# Antibody Fv design against an archaeal exonuclease

The target was an exonuclease from a Thermoprotei archaeon, possibly a single domain of it.

Target sequence (residues written without a prefix): MQISLQSGGDKVSLPSNLYVVIHNVYSITKLYEAARISYGMGVKTFIISKAVGSAAQEGVPDVQKLALKLNRNMLYLADLNDVIDVLKPDYVYVFVRKDRADQQFNPDEIAGYLIDGKKVVLVFGGAEPGLTRKEIEKGIPIYIDGADDVGSLGQISISLYEISKALKQKTSDN

Starting Fv (heavy chain H:, light chain L:, each numbered sequentially): VH: QVQLVQSGAEVKKPGASVKVSCKASGYTFTDYLMHWVRQAPGQGLEYMGWIYPAKGKTNYAQKFQGRVTMTRDTSISTVYMEVRRLRSDDTAVYYCATSFDSKQVWGQGTLVTVSS VL: DIVMTQSPSSLSASVGDRVTITCRASQNIYKALHWYQHEPGKAPKLLIYAASRLKGGVTSRFSGSGSGTDFTLTISTLQPEDFATYYCLQTRNYPYTFGGGTKVDIK

This is the structural model for those sequences.
């Protein structure tokens, strides 16, 4: 089992069938911090989809170094279609604001899919304005109730934390 | 390479119990749910519930609460599904199923016949 | 429990026909709906997952559509090997629930 590789013996882990994608990212800092948060919460594979400018030239190599240091995986892909083609996921969730989604983020549902062996991809926008309508349509748009304008780093942090809690509940009690 | 192999067909009398085994190979048995589904002759598919082998936690469909017990032996990567107080309408083919890495795998099915 | 109402319960069709099967969920299940083909004596075979995604290795004659409560499986050009029973399955909430099935018979 497995599966934290962090110094100091702490074991923070999320199932390997959970994937985090940051899409259309321009900021070196946002890209790096998205990866750092994801790996710190136990994500095994962090995916960069469509990095632009200095994020591509500087940020992607920085995340690659971080992934190697932590013995984790990074994928760098051209667009969201490539993510879907490579992973063939069972579920793609696209995090958006409340006015662009009918479905709330439900960590219990996602945790259930994860322990049922489904590949689950979480997609976050890397820039303002957010994801386009065509990008959102590639998955199930969801919003985080009570946290509508926290930015993509906030969305990543909250969603991964809540999924981790839901996983503990499903494996510990009914 | 992922495979689920179930125990053989059984014939039982009403009031008895039956325990069907499902042995898994080719994946990390403890990490993923094992589901049970049955089909009575001439009927549709019916979902029974799941077991999470790492902890032995179960979830049963309401129809089967109190009559079905699922257990596992992690040392031999095997799940067991027991139906107690059998009735003639429990005659069915019983399937175990799992998903691993988006691959869905089903056992070959086990026919349980309940006749007086 | 989420009730899945599948229609029709049976249909007769000829090779080459376009066949449409529907499922309706008793509550919003978003895209957590899957379609199975079942032949007697065999385990069910997954055709479509997440409402519209074709399982690898499945012929493109099968397609799925819908979200929320109304879902459709379409067989564009029925072939001899497609005479089987088809089931929808929702996985939004436990317990998972199947539709009642649609038997597709030769005309």
């Amino acid at each position: 089992m497995q599966i934290s590789l962090q110094s100091g013996g702490d074991k923070v882990s999320l199932p390997s069938n959970l994937y985090v994608v940051i899409h259309n990212v321009y900021s070196i800092t946002k890209l790096y911090e998205a990866a750092r948060i994801s790996y710190g919460m136990g994500v095994k594979t962090f995916i960069i989809s469509k990095a632009v400018g200095s994020a591509a030239q500087e940020g992607v190599p920085d995340v690659q170094k971080l992934a190697l240091k932590l013995n984790r995986n990074m994928l760098y892909l051209a667009d969201l279609n490539d993510v879907i083609d490579v992973l063939k996921p069972d579920y793609v969730y696209v995090f958006v604001r409340k006015d662009r989604a009918d479905q709330q983020f439900n960590p219990d549902e996602i945790a259930g899919y994860l322990i049922d062996g489904k590949k689950v991809v979480l997609v976050f926008g890397g820039a303002e304005p957010g994801l386009t309508r065509k990008e959102i349509e590639k998955g199930i748009p969801i919003y985080i109730d009570g946290a509508d304008d926290v930015g993509s780093l906030g969305q990543i942090s909250i969603s991964l934390y809540e999924i981790s809690k839901a996983l503990k509940q499903k494996t510990s009690d009914n | 390479q992922v495979q689920l192999v179930q125990s053989g067909a059984e014939v039982k009398k009403p009031g008895a119990s039956v325990k069907v085994s499902c042995k898994a190979s080719g994946y990390t048995f403890t990490d993923y749910l094992m589901h049970w589904v049955r089909q009575a002759p001439g009927q549709g598919l019916e979902y029974m519930g799941w077991i999470y082998p790492a902890k032995g936690k179960t979830n049963y469909a309401q129809k089967f609460q109190g009559r079905v017990t699922m257990t596992r032996d992690t040392s031999i990567s095997t799940v067991y599904m027991e139906v107690r107080r059998l009735r003639s309408d429990d005659t069915a083919v019983y399937y175990c199923a799992t998903s691993f890495d988006s691959k869905q795998v089903w056992g070959q099915g086990t026919l349980v016949t309940v006749s007086s | 429990d989420i009730v899945m109402t599948q229609s029709p319960s049976s249909l007769s069709a000829s090779v080459g026909d376009r066949v449409t099967i529907t499922c309706r969920a008793s509550q919003n299940i978003y895209k957590a709906l899957h379609w199975y083909q079942h032949e007697p004596g065999k385990a069910p075979k997954l055709l479509i997952y997440a409402a519209s995604r074709l399982k690898g290795g499945v012929t493109s004659r099968f397609s799925g559509s819908g979200s929320g409560t109304d879902f459709t499986l379409t067989i564009s050009t029925l072939q001899p090997e497609d005479f089987a029973t088809y089931y929808c399955l929702q996985t939004r909430n436990y317990p998972y629930t199947f539709g009642g099935g649609t038997k597709v018979d030769i005309k």

All complexes described here were modeled, and the binding outcomes drawn from them are predictions, not measurements.

Trial 1. H:Y52A cut a CDR-H2 tyrosine down to a methyl group. The starting design had no reliable placement on the target, so the tyrosine had no known partners. The mutation was predicted to impair binding and was dropped. The placement stayed uncertain, leaving no contacts to explain the result.

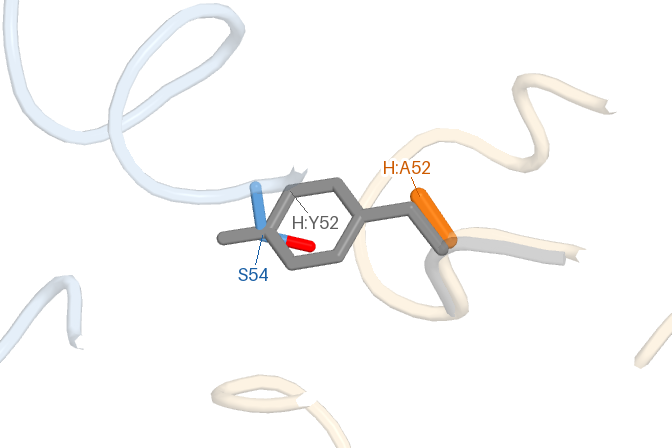
H:Y52A near target S54, with the earlier binder overlaid on the new pose; the old side chain is gray, the new one orange and target residues blue. The close-ups each come from a single predicted structure, whose polar contacts are dashed; the text follows the consensus of the predictions, so the two can differ.

Trial 2. H:Y32N/H:S99E put a small amide in CDR-H1 and a negative charge in CDR-H3, again at positions without assignable contacts. By the model, this variant was less likely to bind than the starting design, which was kept. It did not dock convincingly either, and the effects of the two mutations could not be separated.

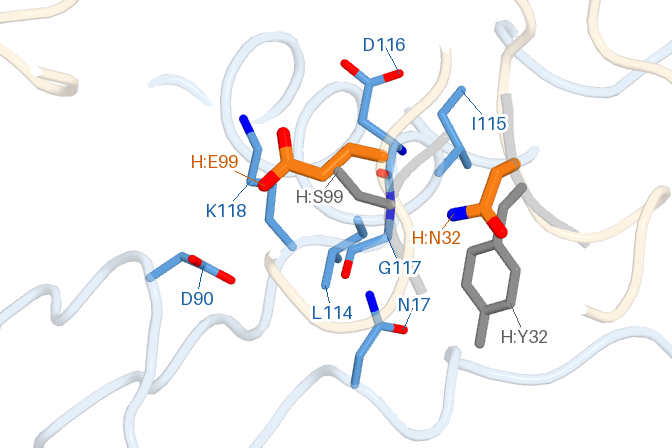
H:Y32N/H:S99E with target N17, D90 and L114 through K118.

Trial 3. L:Y96T replaced a CDR-L3 tyrosine, whose partners were likewise unknown, with a short, branched side chain. It was predicted to weaken binding and was discarded. Losing an aromatic surface or a long-reaching hydroxyl may have mattered, but the complex was too uncertain to tell.

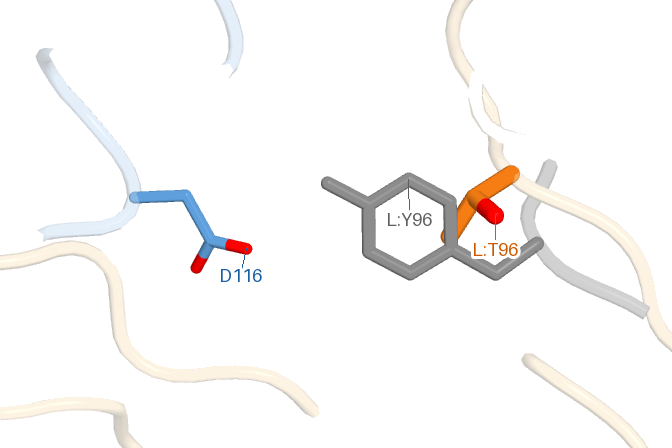
L:Y96T beside target D116.

Trial 4. L:Y49S shrank a framework tyrosine just before CDR-L2, also without established contacts. The mutation was predicted to improve binding and became the best design so far. The Fv now took up a defined position, with L:S49 hydrogen-bonded to D90 in a target loop. Serine probably let the light chain approach this loop more closely while still offering the carboxylate a hydroxyl.

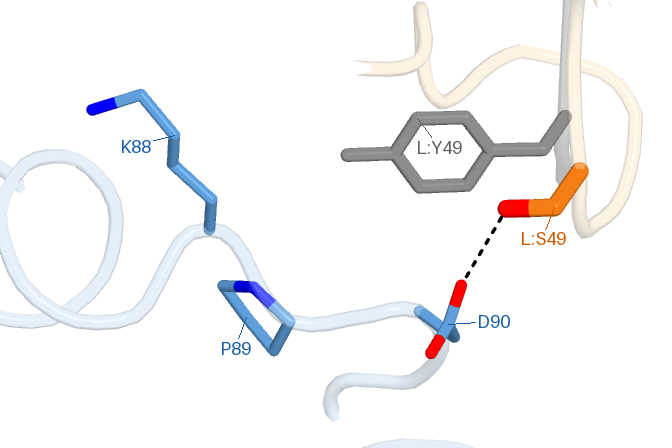
L:Y49S with target K88, P89 and D90.

Trial 5. H:S99T/H:F100I altered neighboring CDR-H3 residues. H:S99 had rested against target G117, which H:F100 only grazed. The pair was predicted to strengthen binding and was carried forward. The new residues touched G117 much as the old ones had, but H:D101 gained packing on N17 and a hydrogen bond to Y19, while H:K57 lost its bond to the Q169 backbone. The two beta-branched side chains may have settled the loop into a better shape, though neither could be credited alone.

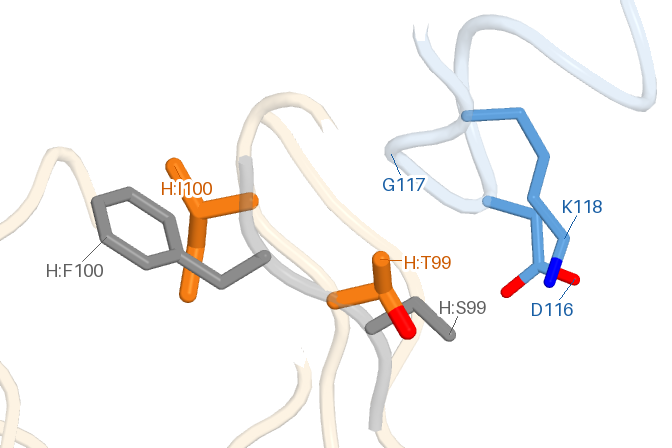
H:S99T/H:F100I with target D116, G117 and K118.

Trial 6. L:T91D introduced a carboxylate in CDR-L3, where threonine had only brushed target Y91 and Y113. The resulting Fv was more likely to bind, by the model, and became the best design so far. L:D91 hydrogen-bonded to target Y91 and formed a salt bridge with K118. L:H34 also packed and hydrogen-bonded with Y91, and L:S49 packed against D90. Engaging this underused patch apparently outweighed the cost of sitting near the negative charge of D116.

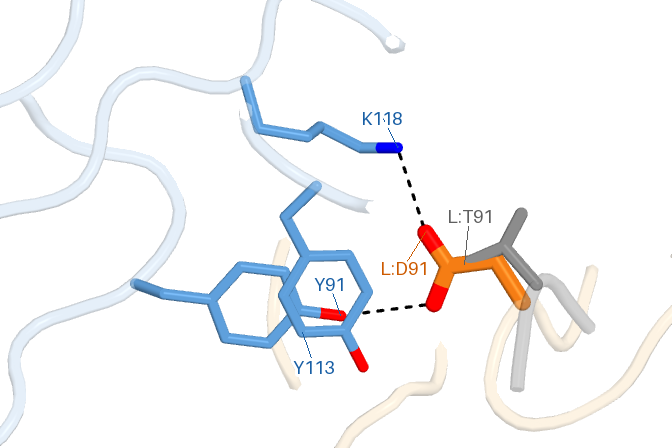
L:T91D with target Y91, Y113 and K118.

Trial 7. H:D101N removed a charge from CDR-H3. The aspartate had packed against N17, Y19 and K119, hydrogen-bonded to Y19, paired backbones with G117 and formed a salt bridge with K119. Predicted binding was essentially unchanged, so the aspartate stayed. Asparagine kept the N17 packing and the bonds to Y19 and G117 but lost K119. The salt bridge seemed dispensable, although a new one between H:K57 and D173 could have compensated.

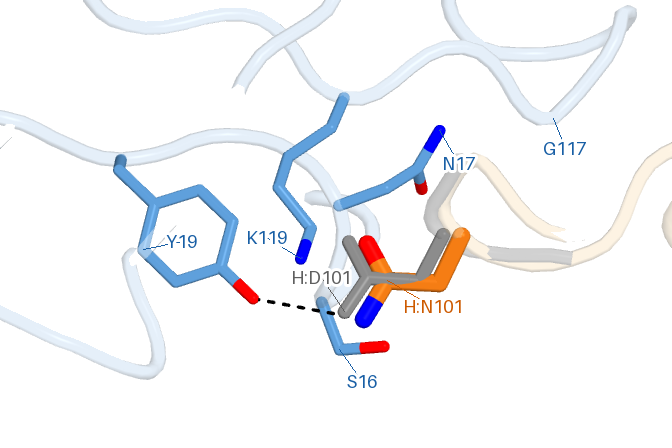
H:D101N with target S16, N17, Y19, G117 and K119.

Trial 8. L:R53F exchanged a CDR-L2 arginine, which lay against V92 and hydrogen-bonded to the K138 backbone, for an aromatic ring. This was predicted to improve binding and was adopted. L:F53 packed on I84, D90 and V92. Nearby, L:S49 and L:K55 gained hydrogen bonds to the backbones of P89 and K88, and L:A32 met target Y91, while H:D101 lost its packing on K119. The partly hydrophobic surface probably suited a ring better than a charged side chain.

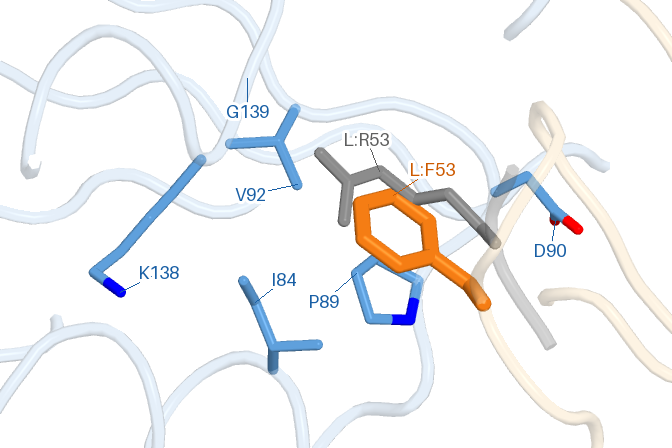
L:R53F with target I84, P89, D90, V92, K138 and G139.

Trial 9. H:D101N was tried again, now alongside L:F53. The aspartate still contacted N17, Y19 and G117 and held its salt bridge with K119. Once more the model showed no appreciable change in binding, and the mutation was not kept. Only the salt bridge disappeared, this time with nothing replacing it, which suggested that shape and hydrogen bonding mattered more here than charge.

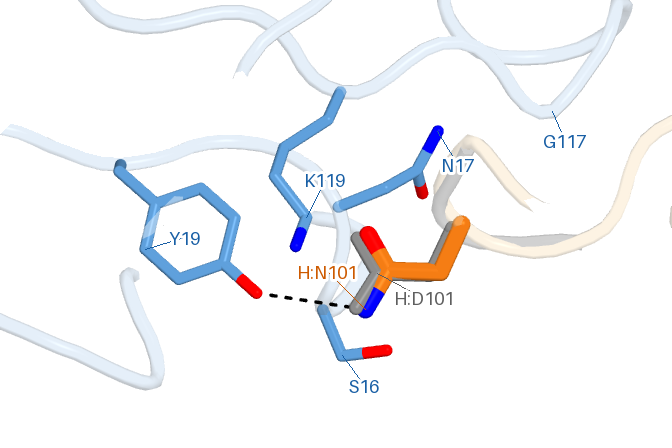
H:D101N in the L:F53 background, with target S16, N17, Y19, G117 and K119.

Trial 10. L:S49Y/L:F53R/L:D91T restored the starting light chain. L:S49 had been bonded to P89 and D90, L:F53 had covered I84, D90 and V92, and L:D91 had engaged Y91, Y113 and K118. The reversion was predicted to impair binding severely and was rejected. L:Y49 still lay against D90 but without the hydrogen bonds, L:R53 found no stable partner, and L:T91 merely skimmed Y113. L:K55 also released K88. A new bond from H:S102 to the K119 backbone evidently could not make up for these light-chain losses.

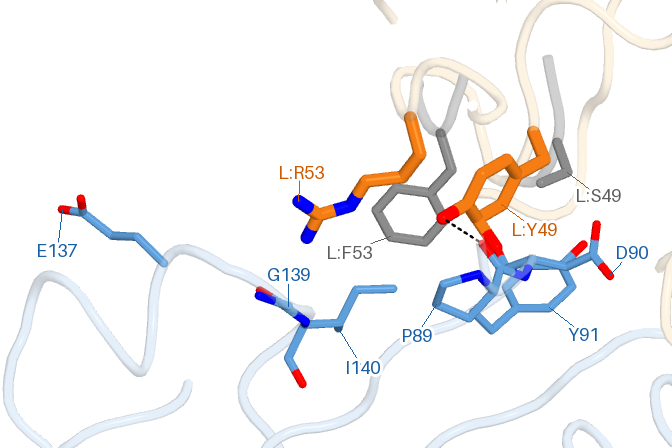
L:S49Y and L:F53R with target P89, D90, Y91, E137, G139 and I140, the earlier binder overlaid on the new pose.

Trial 11. H:T99L placed a larger, nonpolar side chain where threonine packed on G117. The variant was about as likely to bind, by the model, and threonine was retained. Leucine reached K118 as well as G117. Elsewhere L:K55 gained a bond to the P89 backbone and L:D91 moved clear of D116, but L:S49 lost its bond to D90. These small shifts may have canceled out.

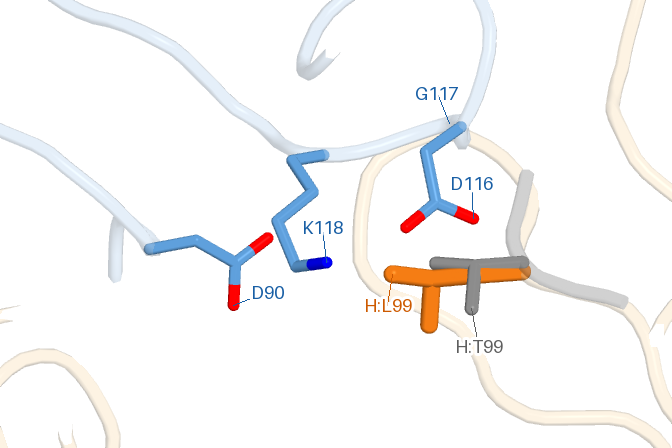
H:T99L with target D90, D116, G117 and K118.

Trial 12. L:Y30L/L:L54E/L:R92S changed all three light-chain CDRs. L:Y30 had packed on Q103, L:L54 had lightly touched K88, and L:R92 had formed a salt bridge with E109. Together the mutations were predicted to weaken binding greatly, and none was kept. L:L30 still met Q103 and L:E54 made no salt bridge with K88, while L:S92 lost E109 and only grazed Y113. H:D101 also lost its K119 salt bridge. Removing the arginine was a plausible cause, but it was never tested alone.

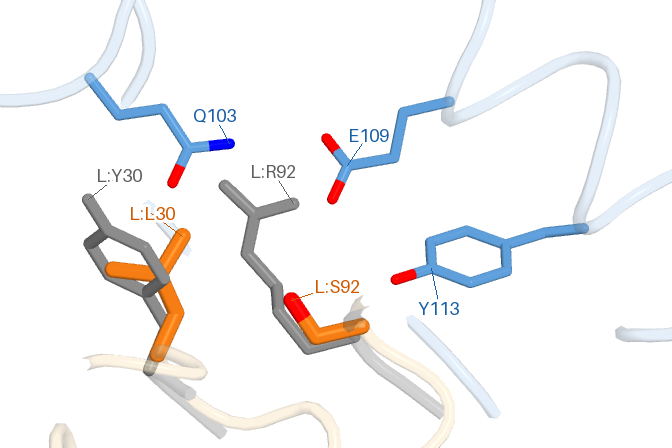
L:Y30L and L:R92S with target Q103, E109 and Y113.

Trial 13. L:Y94F removed the hydroxyl from a CDR-L3 tyrosine that made only glancing contact with G112. The model made this variant less likely to bind, so tyrosine stayed. Phenylalanine had no lasting contact with the target, and nearby L:Y96 lost its hydrogen bond to D116. The hydroxyl may have helped hold the loop in position beside that aspartate.

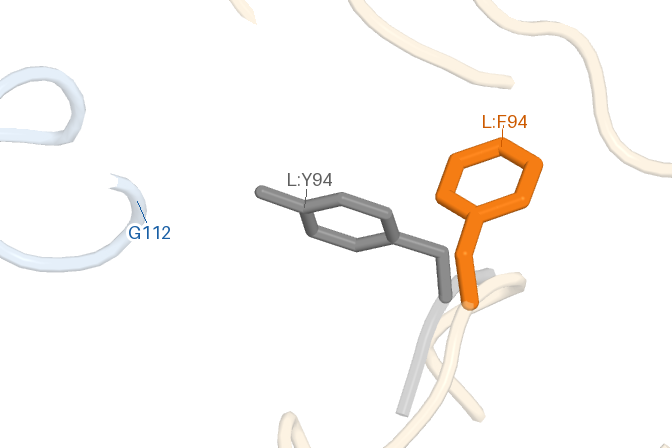
L:Y94F beside target G112.

Trial 14. H:T99S/L:D91S put serine in both CDR3 loops. H:T99 had packed on G117, while L:D91 had packed and hydrogen-bonded with Y91 and Y113 and paired with K118. A large loss of binding was predicted, and the pair was dropped. H:S99 kept its packing and added a bond to the G117 backbone. L:S91 kept the hydrogen bonds but lost the packing and the salt bridge, while L:A32 left Y91 and L:S49 lost its bond to D90. The losses pointed toward the light-chain mutation, without isolating it.

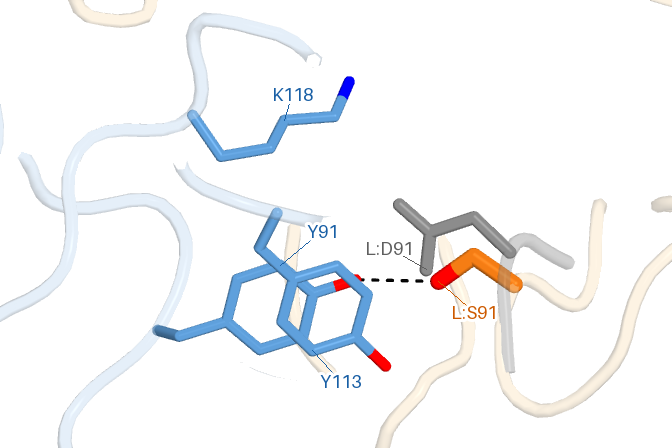
L:D91S with target Y91, Y113 and K118.

Trial 15. H:K103A/L:Y30W/L:D91F trimmed a CDR-H3 lysine that had no regular target partner and installed large aromatics in CDR-L1 and CDR-L3. L:Y30 had lain against Q103, and L:D91 against Y91, Y113 and K118. The combination was predicted to strengthen binding and was kept. H:A103 remained out of contact, L:W30 packed on I140 and P141, and L:F91 packed on D90, Y91 and K118 while bonding to Y91 through its backbone. L:R92 gained bonds to Q103 and Y113, and L:F53 reached K88, although L:H34 left Y91 and L:S49 released P89. Broader packing probably offset the lost K118 salt bridge, but no single mutation could be credited.

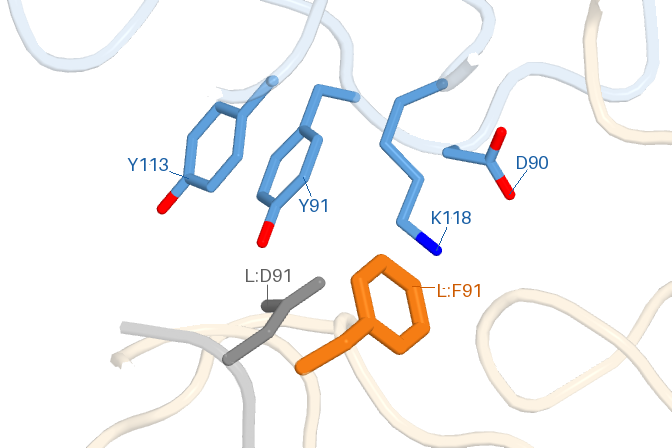
L:D91F with target D90, Y91, Y113 and K118.

The design from trial 15 was the best overall, with a confidently modeled interface and far better predicted binding than the start. It carried H:S99T/H:F100I/H:K103A/L:Y30W/L:Y49S/L:R53F/L:T91F.

Final Fv: VH: QVQLVQSGAEVKKPGASVKVSCKASGYTFTDYLMHWVRQAPGQGLEYMGWIYPAKGKTNYAQKFQGRVTMTRDTSISTVYMEVRRLRSDDTAVYYCATTIDSAQVWGQGTLVTVSS VL: DIVMTQSPSSLSASVGDRVTITCRASQNIWKALHWYQHEPGKAPKLLISAASFLKGGVTSRFSGSGSGTDFTLTISTLQPEDFATYYCLQFRNYPYTFGGGTKVDIK

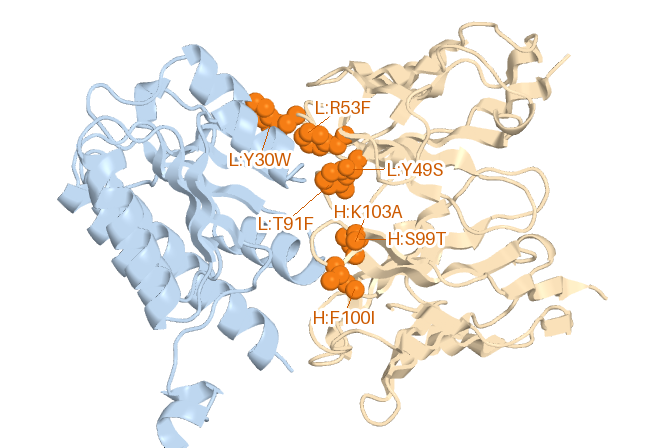
The final complex, with the target pale blue, the binder pale orange and side chains that differ from the start shown as orange spheres.

The predictions favored a binder that gripped the target's I115–K119 segment with hydrogen bonds. D116 accepted them from H:H35, L:Y94 and L:Y96, while H:L33 paired backbones with I115, and H:D101 and H:S102 with G117. H:Y52 covered I115, K170 and T171. Position H:101 accepted either aspartate or asparagine for bonding to Y19, and H:99 either threonine or leucine against G117.

On the light chain, the model favored a small polar residue at L:49 beside D90 and an aromatic at L:53 over I84, K88 and P89. At L:91 it favored side chains that engaged both Y91 and K118, whether aspartate or phenylalanine. The best design also had tryptophan at L:30 on I140 and P141 and arginine at L:92 facing E109, though neither was tested alone. The predictions argued against tyrosine at L:49, arginine at L:53, threonine at L:91, and the tested replacements of H:Y52, L:Y94 and L:Y96. They also disfavored combinations that put serine at L:91 or L:92.